# Changing a minibinder against ribosomal protein uL29

Our target is large ribosomal subunit protein uL29, from Cyanophyceae.

Target sequence: MALPKVKDILNLSAEEIAEQIVEVKRELFQLRFQLATRQLEKPHEFKHKKHRLAQLLTLERQVNPQLKTRKAKLREKAKAAKAEAAKAKAAS

Starting binder: PSAVERLERLVEEIIRLIREFAENGESSRREMERLQERLFQLQLFFEEVEDEDIIELFERAFERIIEEMGDYPGILGAFREVLIELLDEYLND

Here is the predicted structure of the unmutated complex.
Amino acid sequence: MALPKVKDILNLSAEEIAEQIVEVKRELFQLRFQLATRQLEKPHEFKHKKHRLAQLLTLERQVNPQLKTRKAKLREKAKAAKAEAAKAKAAS
Amino acid sequence: PSAVERLERLVEEIIRLIREFAENGESSRREMERLQERLFQLQLFFEEVEDEDIIELFERAFERIIEEMGDYPGILGAFREVLIELLDEYLND
Repeated sequence: MALPKVKDILNLSAEEIAEQIVEVKRELFQLRFQLATRQLEKPHEFKHKKHRLAQLLTLERQVNPQLKTRKAKLREKAKAAKAEAAKAKAAS
Repeated sequence: PSAVERLERLVEEIIRLIREFAENGESSRREMERLQERLFQLQLFFEEVEDEDIIELFERAFERIIEEMGDYPGILGAFREVLIELLDEYLND
């Protein structure tokens, strides 16, 4: 059975997914500047690229489940710090 | 190089690019694109950082860059507004 291997995943290795994430982030960054300089003619492109980025980030986690974002890592550190403080208070 | 050294080098390059772009009357598309790319690299680096102490250094770095842009109207003024918005989004997301 010749499935399309997986639409974007099999056509995109983990490295290619990471490259596309950076490229979409770069495009979003450029669109922000175009909007700020009133050069952006199609403001819906901004929303569509945000959606594309969300899709790519989901694919990235599926291919590499050990990868965590900086925000996720910071949230984990904050939870750990709160848990340590609560544990110390409970032990007193 | 340490994360602090990498940040300082990037910030110094960004400030230099701002001054060059302003000195050339904001007329060089190539200089504008270099500045945008380095600002994008700063954003990517900020997203990599896991150490809260270094995150505070990033906040100060953004403030330095925003201050440097504040004396130049036109495109640099618009870039300053973008950076303020990005910083607010990352702090509130």

Every structure and effect we discuss comes from a computer prediction, not a measurement.

## E37D and L39A

We begin in the binder's second helix, where E37 forms a salt bridge with target R26 and L39 rests against target F29. With E37D and L39A, the predicted grip is looser than before. The model cannot place this candidate reliably. Both side chains get shorter, so perhaps they no longer reach their partners. We keep the starting design.

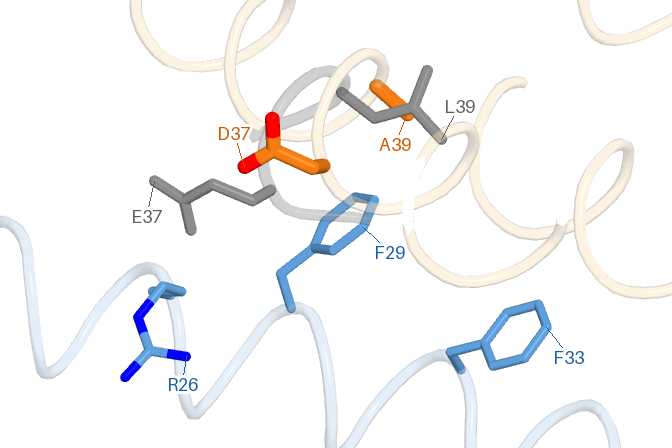
E37D and L39A near target R26, F29 and F33, with old side chains gray, new ones orange and target residues blue. In every panel, a dashed line is a polar contact in that particular model; only those that persist from model to model count as bonds in the text.

## E47D and L86I

Binder E47 pairs with target K25, and L86 lies against target F29 and R32. For E47D with L86I, computed binding is about unaltered. D47 keeps the salt bridge, while I86 keeps only F29. Preserving charge and hydrophobic character seems enough here, but neither change is carried forward.

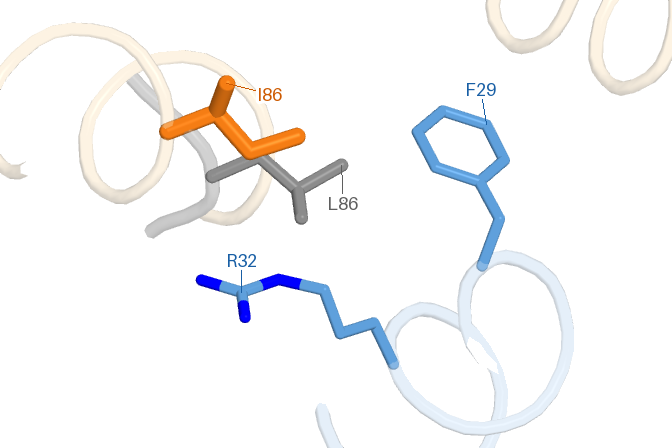
L86I beside target F29 and R32.

## E59F, I66M and L91I

Now take three binder residues with no consistent target contact: E59 and I66 in helix 3, and L91 in helix 4. Set E59F, I66M and L91I against the running best, and the predicted advantage goes to the candidate, by a wide margin.

The binder shifts its seat. F59 meets target A78, A81 and K82, and I91 meets target A78, K79 and K82, while M66 makes no lasting contact. Alanines leave room for a hydrophobic neighbour, and lysine stems are greasy too, so covering this patch plausibly helps. We cannot divide the credit, and all three changes enter the running best.

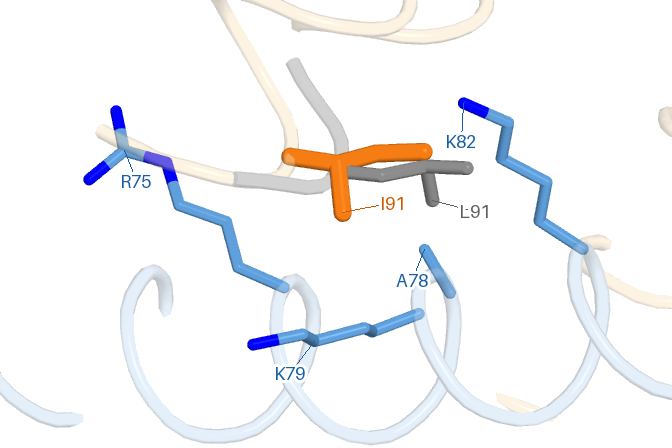
L91I near target R75, A78, K79 and K82, with the old binder overlaid on the new pose.

## E81L and D88W

In helix 4, binder E81 grazes target A36, and D88 forms a salt bridge with target K82. With E81L and D88W, modelled binding deteriorates. The binder moves, and neither new residue finds a regular partner. We seem to have traded a charge pair for unused hydrophobic surface, so both changes are dropped.

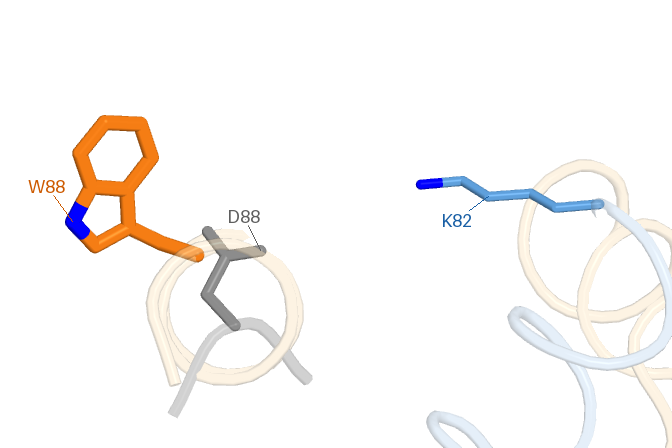
D88W beside target K82.

## L86Y and Y90W

Binder L86 touches target F29 and R32, while Y90 lies against target R75 and shares a backbone hydrogen bond with it. For L86Y with Y90W, predicted affinity falls far below the running best. W90 adds target L74 and A78, but Y86 loses R32, and binder E37 loses its bridge to target R26. The extra bulk may unsettle the fit elsewhere. We move on without them.

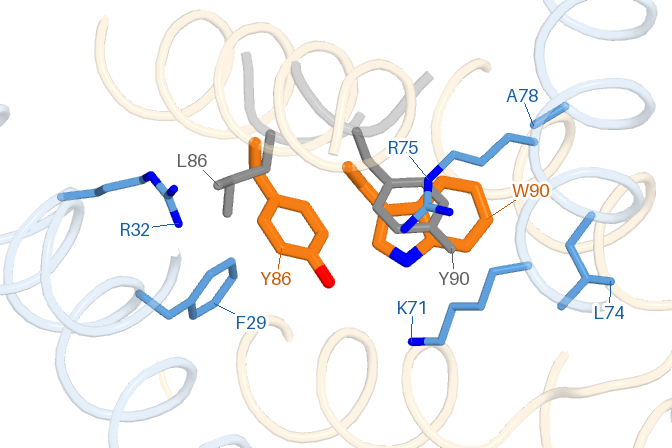
L86Y and Y90W among target F29, R32, L74, R75 and A78.

## E50Y, E63K and Y90E

Binder E50, in a loop, pairs with target R70; E63 pairs with target K89; and Y90 leans on target R75. The computed verdict on E50Y, E63K and Y90E is strongly detrimental. Both salt bridges vanish: Y50 simply rests on R70, and K63 only brushes target A88. E90 keeps just the backbone bond. Losing two charge pairs against a basic helix is a likely cost, and the running best stays.

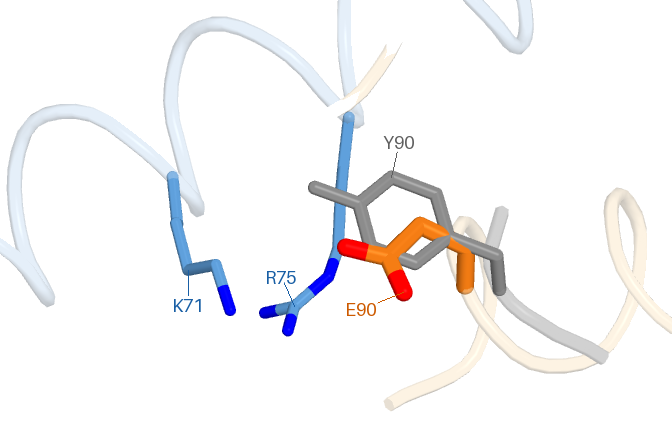
Y90E near target K71 and R75.

## E50W and I91W

Again we start from binder E50's bridge to target R70, along with I91, which sits against target A78, K79 and K82. With E50W and I91W, the predicted grip is much looser. W50 reaches target L74 but forms no bridge, and W91 scarcely meets target R75. Tryptophan may be too large for isoleucine's place. Neither change stays.

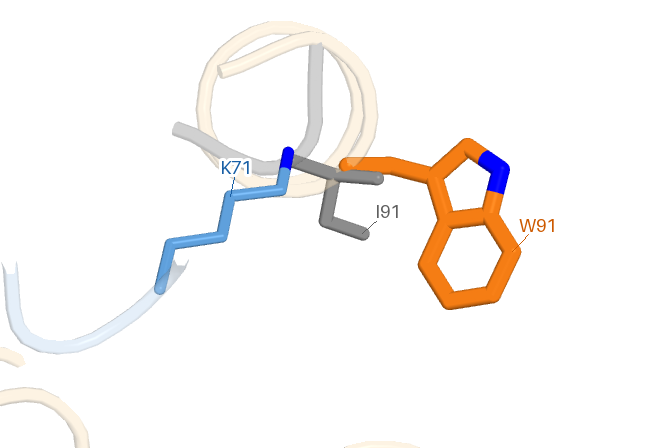
I91W with target K71, the old binder overlaid on the new pose.

## F40G and L83P

Binder F40 spans target V22, K25, R26 and F29, and L83 also touches that F29. For F40G with L83P, we compute far weaker binding, with no trustworthy placement. Glycine removes a broad contact and proline tends to break helices, so either could be responsible. Both are discarded.

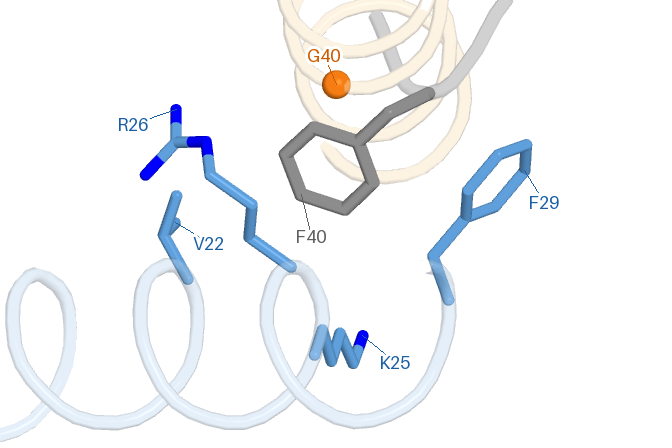
F40G near target V22, K25, R26 and F29, with the candidate overlaid on the earlier pose.

## E50L and L86F

We return to binder E50, paired with target R70, and L86, against target F29 and R32. Compare E50L and L86F with the running best, and the running best holds a large predicted advantage. L50 touches target R70 and L74, but cannot pair charges. F86 loses F29 and only skims R32, suggesting that a ring fits poorly here. We keep neither.

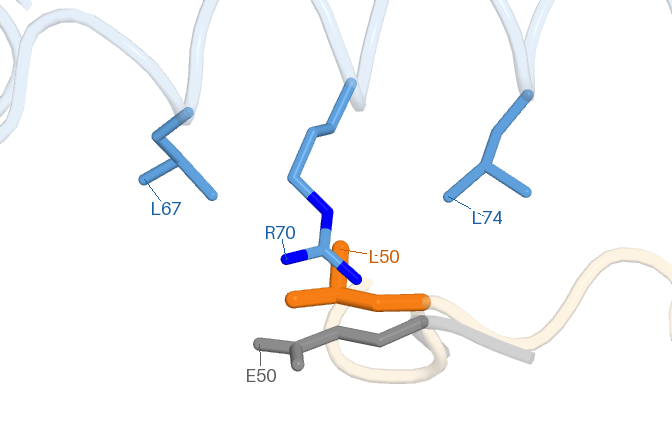
E50L among target L67, R70 and L74.

## E50N, E52W and F59W

Alongside binder E50's bridge to target R70, E52 touches target K77, and F59 covers target A78, A81 and K82. With E50N, E52W and F59W, modelled binding deteriorates sharply, leaving no dependable pose, and we reject the set. All four replacements of E50 remove its charge and fare badly. That suggests the acid matters, although it never changes alone.

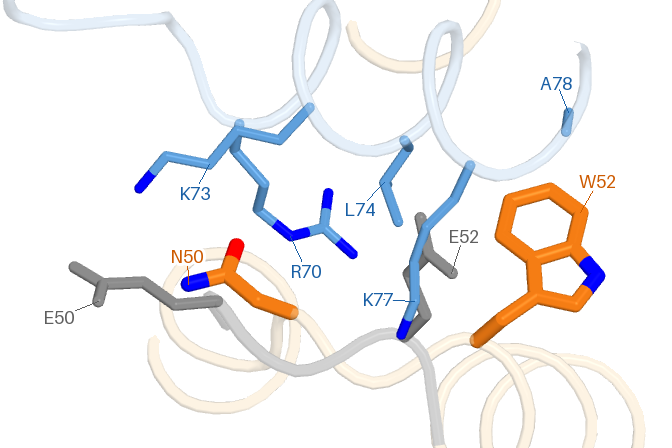
E50N and E52W near target R70, K73, L74, K77 and A78.

## E47D, D51N and L83E

Binder E47 has its bridge to target K25 and a backbone hydrogen bond to target K71. D51 grazes target L74, and L83 touches target F29. For E47D, D51N and L83E, predicted affinity drops steeply, and the placement is uncertain. E47D was tolerated in the earlier pose, so I suspect the charge introduced at hydrophobic position 83, though nothing isolates it. The running best stands.

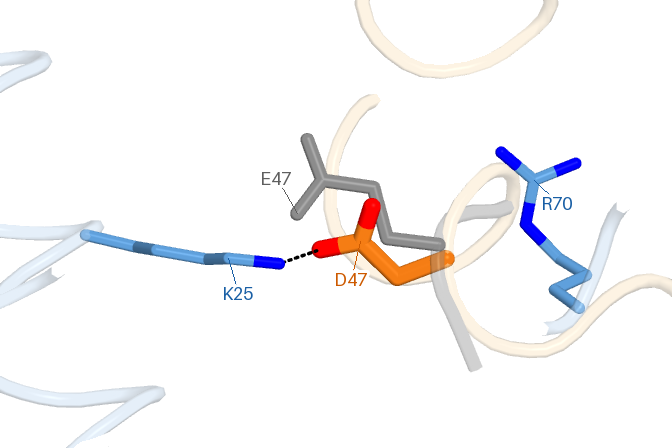
E47D near target K25 and R70.

## L44Y, E52S and L86T

Here binder L44 touches target V22, E52 touches target K77, and L86 touches target F29 and R32. The predicted verdict on L44Y, E52S and L86T is heavily detrimental. Without a reliable pose, we have no contacts to explain it. Tyrosine may crowd its site, or threonine may be too polar for its own. None is retained.

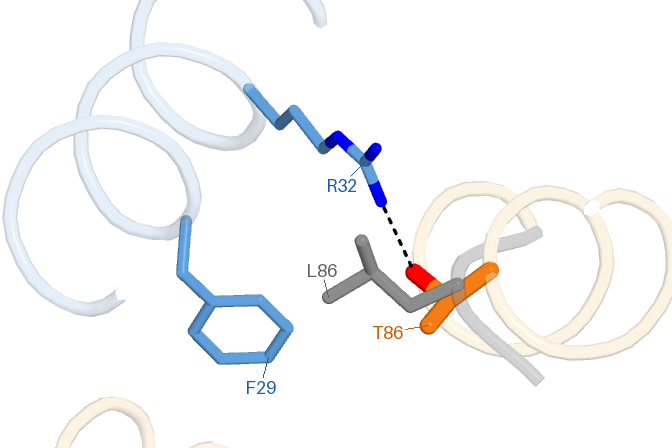
L86T beside target F29 and R32.

## F40V, F46Y and E47D

All three sit in binder helix 2: F40 across target V22, K25, R26 and F29, F46 against target A78, and E47 at target K25 and K71. With F40V, F46Y and E47D, the modelled grip is far looser, and no convincing arrangement emerges. Valine probably cannot cover what the ring does, though its companions may contribute. We leave all three behind.

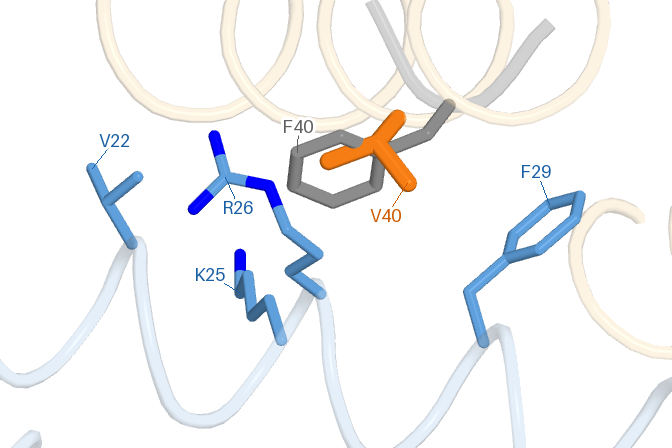
F40V among target V22, K25, R26 and F29.

## Q36M and L44I

On the same helix, binder Q36 touches target F29, and L44 touches target V22. For Q36M with L44I, computed binding is tighter. M36 reaches both target F29 and F33, while I44 moves to target K25. Binder L39 and F79 also pick up target F29. Flexible, nonpolar methionine plausibly suits those rings better than an amide does, though I44 may share the credit. This becomes the running best.

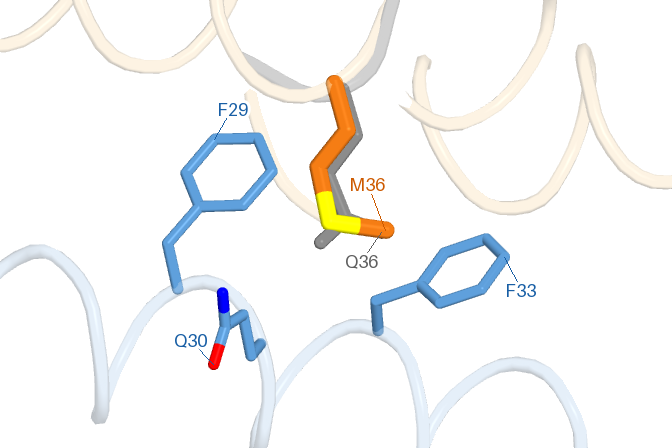
Q36M beside target F29, Q30 and F33.

## F40M and F59K

Consider two binder rings: F40, over target V22, K25, R26 and F29, and F59, over target A78, A81 and K82. Between F40M with F59K and the running best, the prediction heavily favors the running best, which we keep. The candidate has no well-defined pose. Methionine lacks the ring's flat face, and lysine brings positive charge toward target K82; either might hurt.

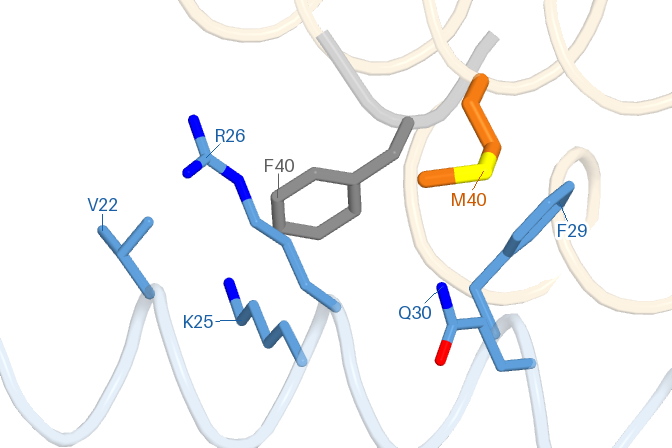
F40M among target V22, K25, R26, F29 and Q30.

## F79I and V82Q

In helix 4, binder F79 and V82 both touch target F29 and F33, and V82 also meets target R32. With F79I and V82Q, predicted binding deteriorates badly. Q82 gains a hydrogen bond to R32 and contact with target A36, but both positions lose F29. A polar bond apparently does not repay the lost hydrophobic packing, and we decline the pair.

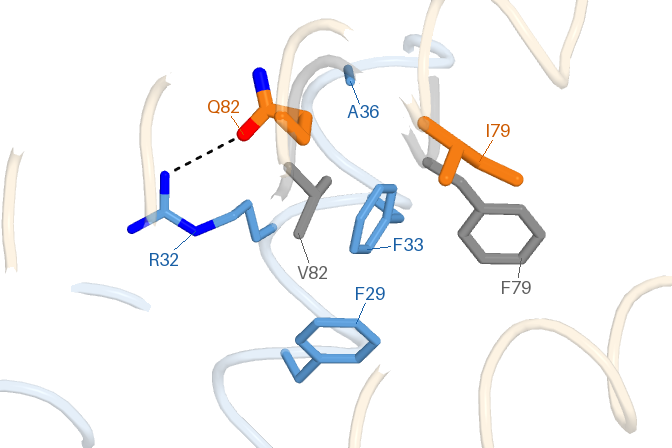
F79I and V82Q against target F29, R32, F33 and A36.

## L86V and D93Q

Binder L86 contacts target F29 and R32, while D93, at the binder's tail, just brushes target R75. For L86V with D93Q, predicted affinity rises above the running best. V86 keeps only R32, and Q93 both rests against R75 and hydrogen-bonds to it. Binder E85 also gains packing with target R32. Glutamine's longer reach may help, as may a compact residue at 86. We carry both forward.

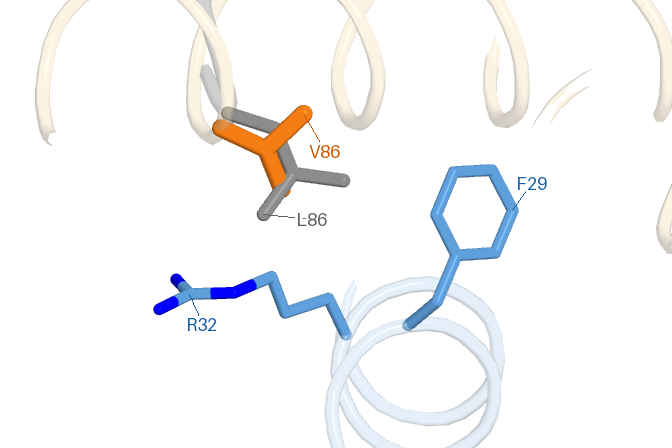
L86V beside target F29 and R32.

## L39E, E63Q and E67L

Binder L39 lies on target F29, E63 touches target A85, and E67 pairs with target K89. The computed verdict on L39E, E63Q and E67L is severely detrimental. E39 puts a charge against the F29 ring, Q63 hardly reaches A85, and L67 loses the bridge. Binder R80 also ends up near target K89, a like charge. These mismatches probably add up, and the running best remains.

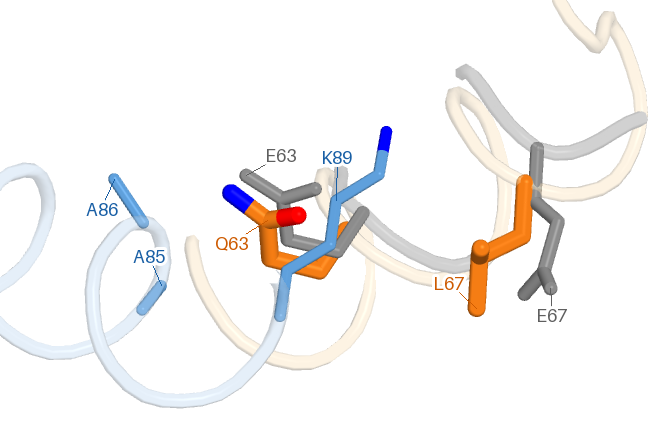
E63Q and E67L near target A85, A86 and K89.

## What this target wants

The best design overall carries Q36M, L44I, E59F, I66M, L86V, L91I and D93Q. It is predicted to bind far better than the start, with a confidently modelled interface.

Final binder: PSAVERLERLVEEIIRLIREFAENGESSRREMERLMERLFQLQIFFEEVEDEDIIELFFRAFERIMEEMGDYPGILGAFREVLIEVLDEYINQ

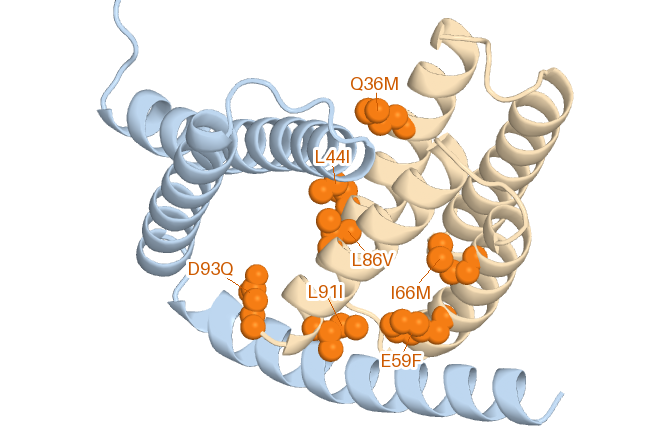
The final complex, with the target pale blue, the binder pale orange and side chains that differ from the start as orange spheres.

Because the changes come in groups, our lessons about single positions are inferences. First, the predictions favor hydrophobic cover for target F29 and F33, supplied by binder M36, L39, F79 and V82. They favor keeping phenylalanine at binder 40, across target V22 to F29. A second patch, around target A78, suits binder F59 and I91, with F46 and I55 alongside.

Around those patches, the predictions favor acids facing the target's basic residues: binder E37 at target R26, E47 at K25, E52 at K73, E67 at K89, D88 at K82, and E85 and E89 at R32. Binder E50 seems worth keeping, although the final model does not show its bridge. Target R75 is served by binder Y90 and Q93, and position 86 appears to prefer a compact, nonpolar side chain.

Finally, the predictions argue against shrinking F40, putting charges into the hydrophobic patches, trading salt bridges for greasy bulk, or adding large rings at binder positions 86 and 91.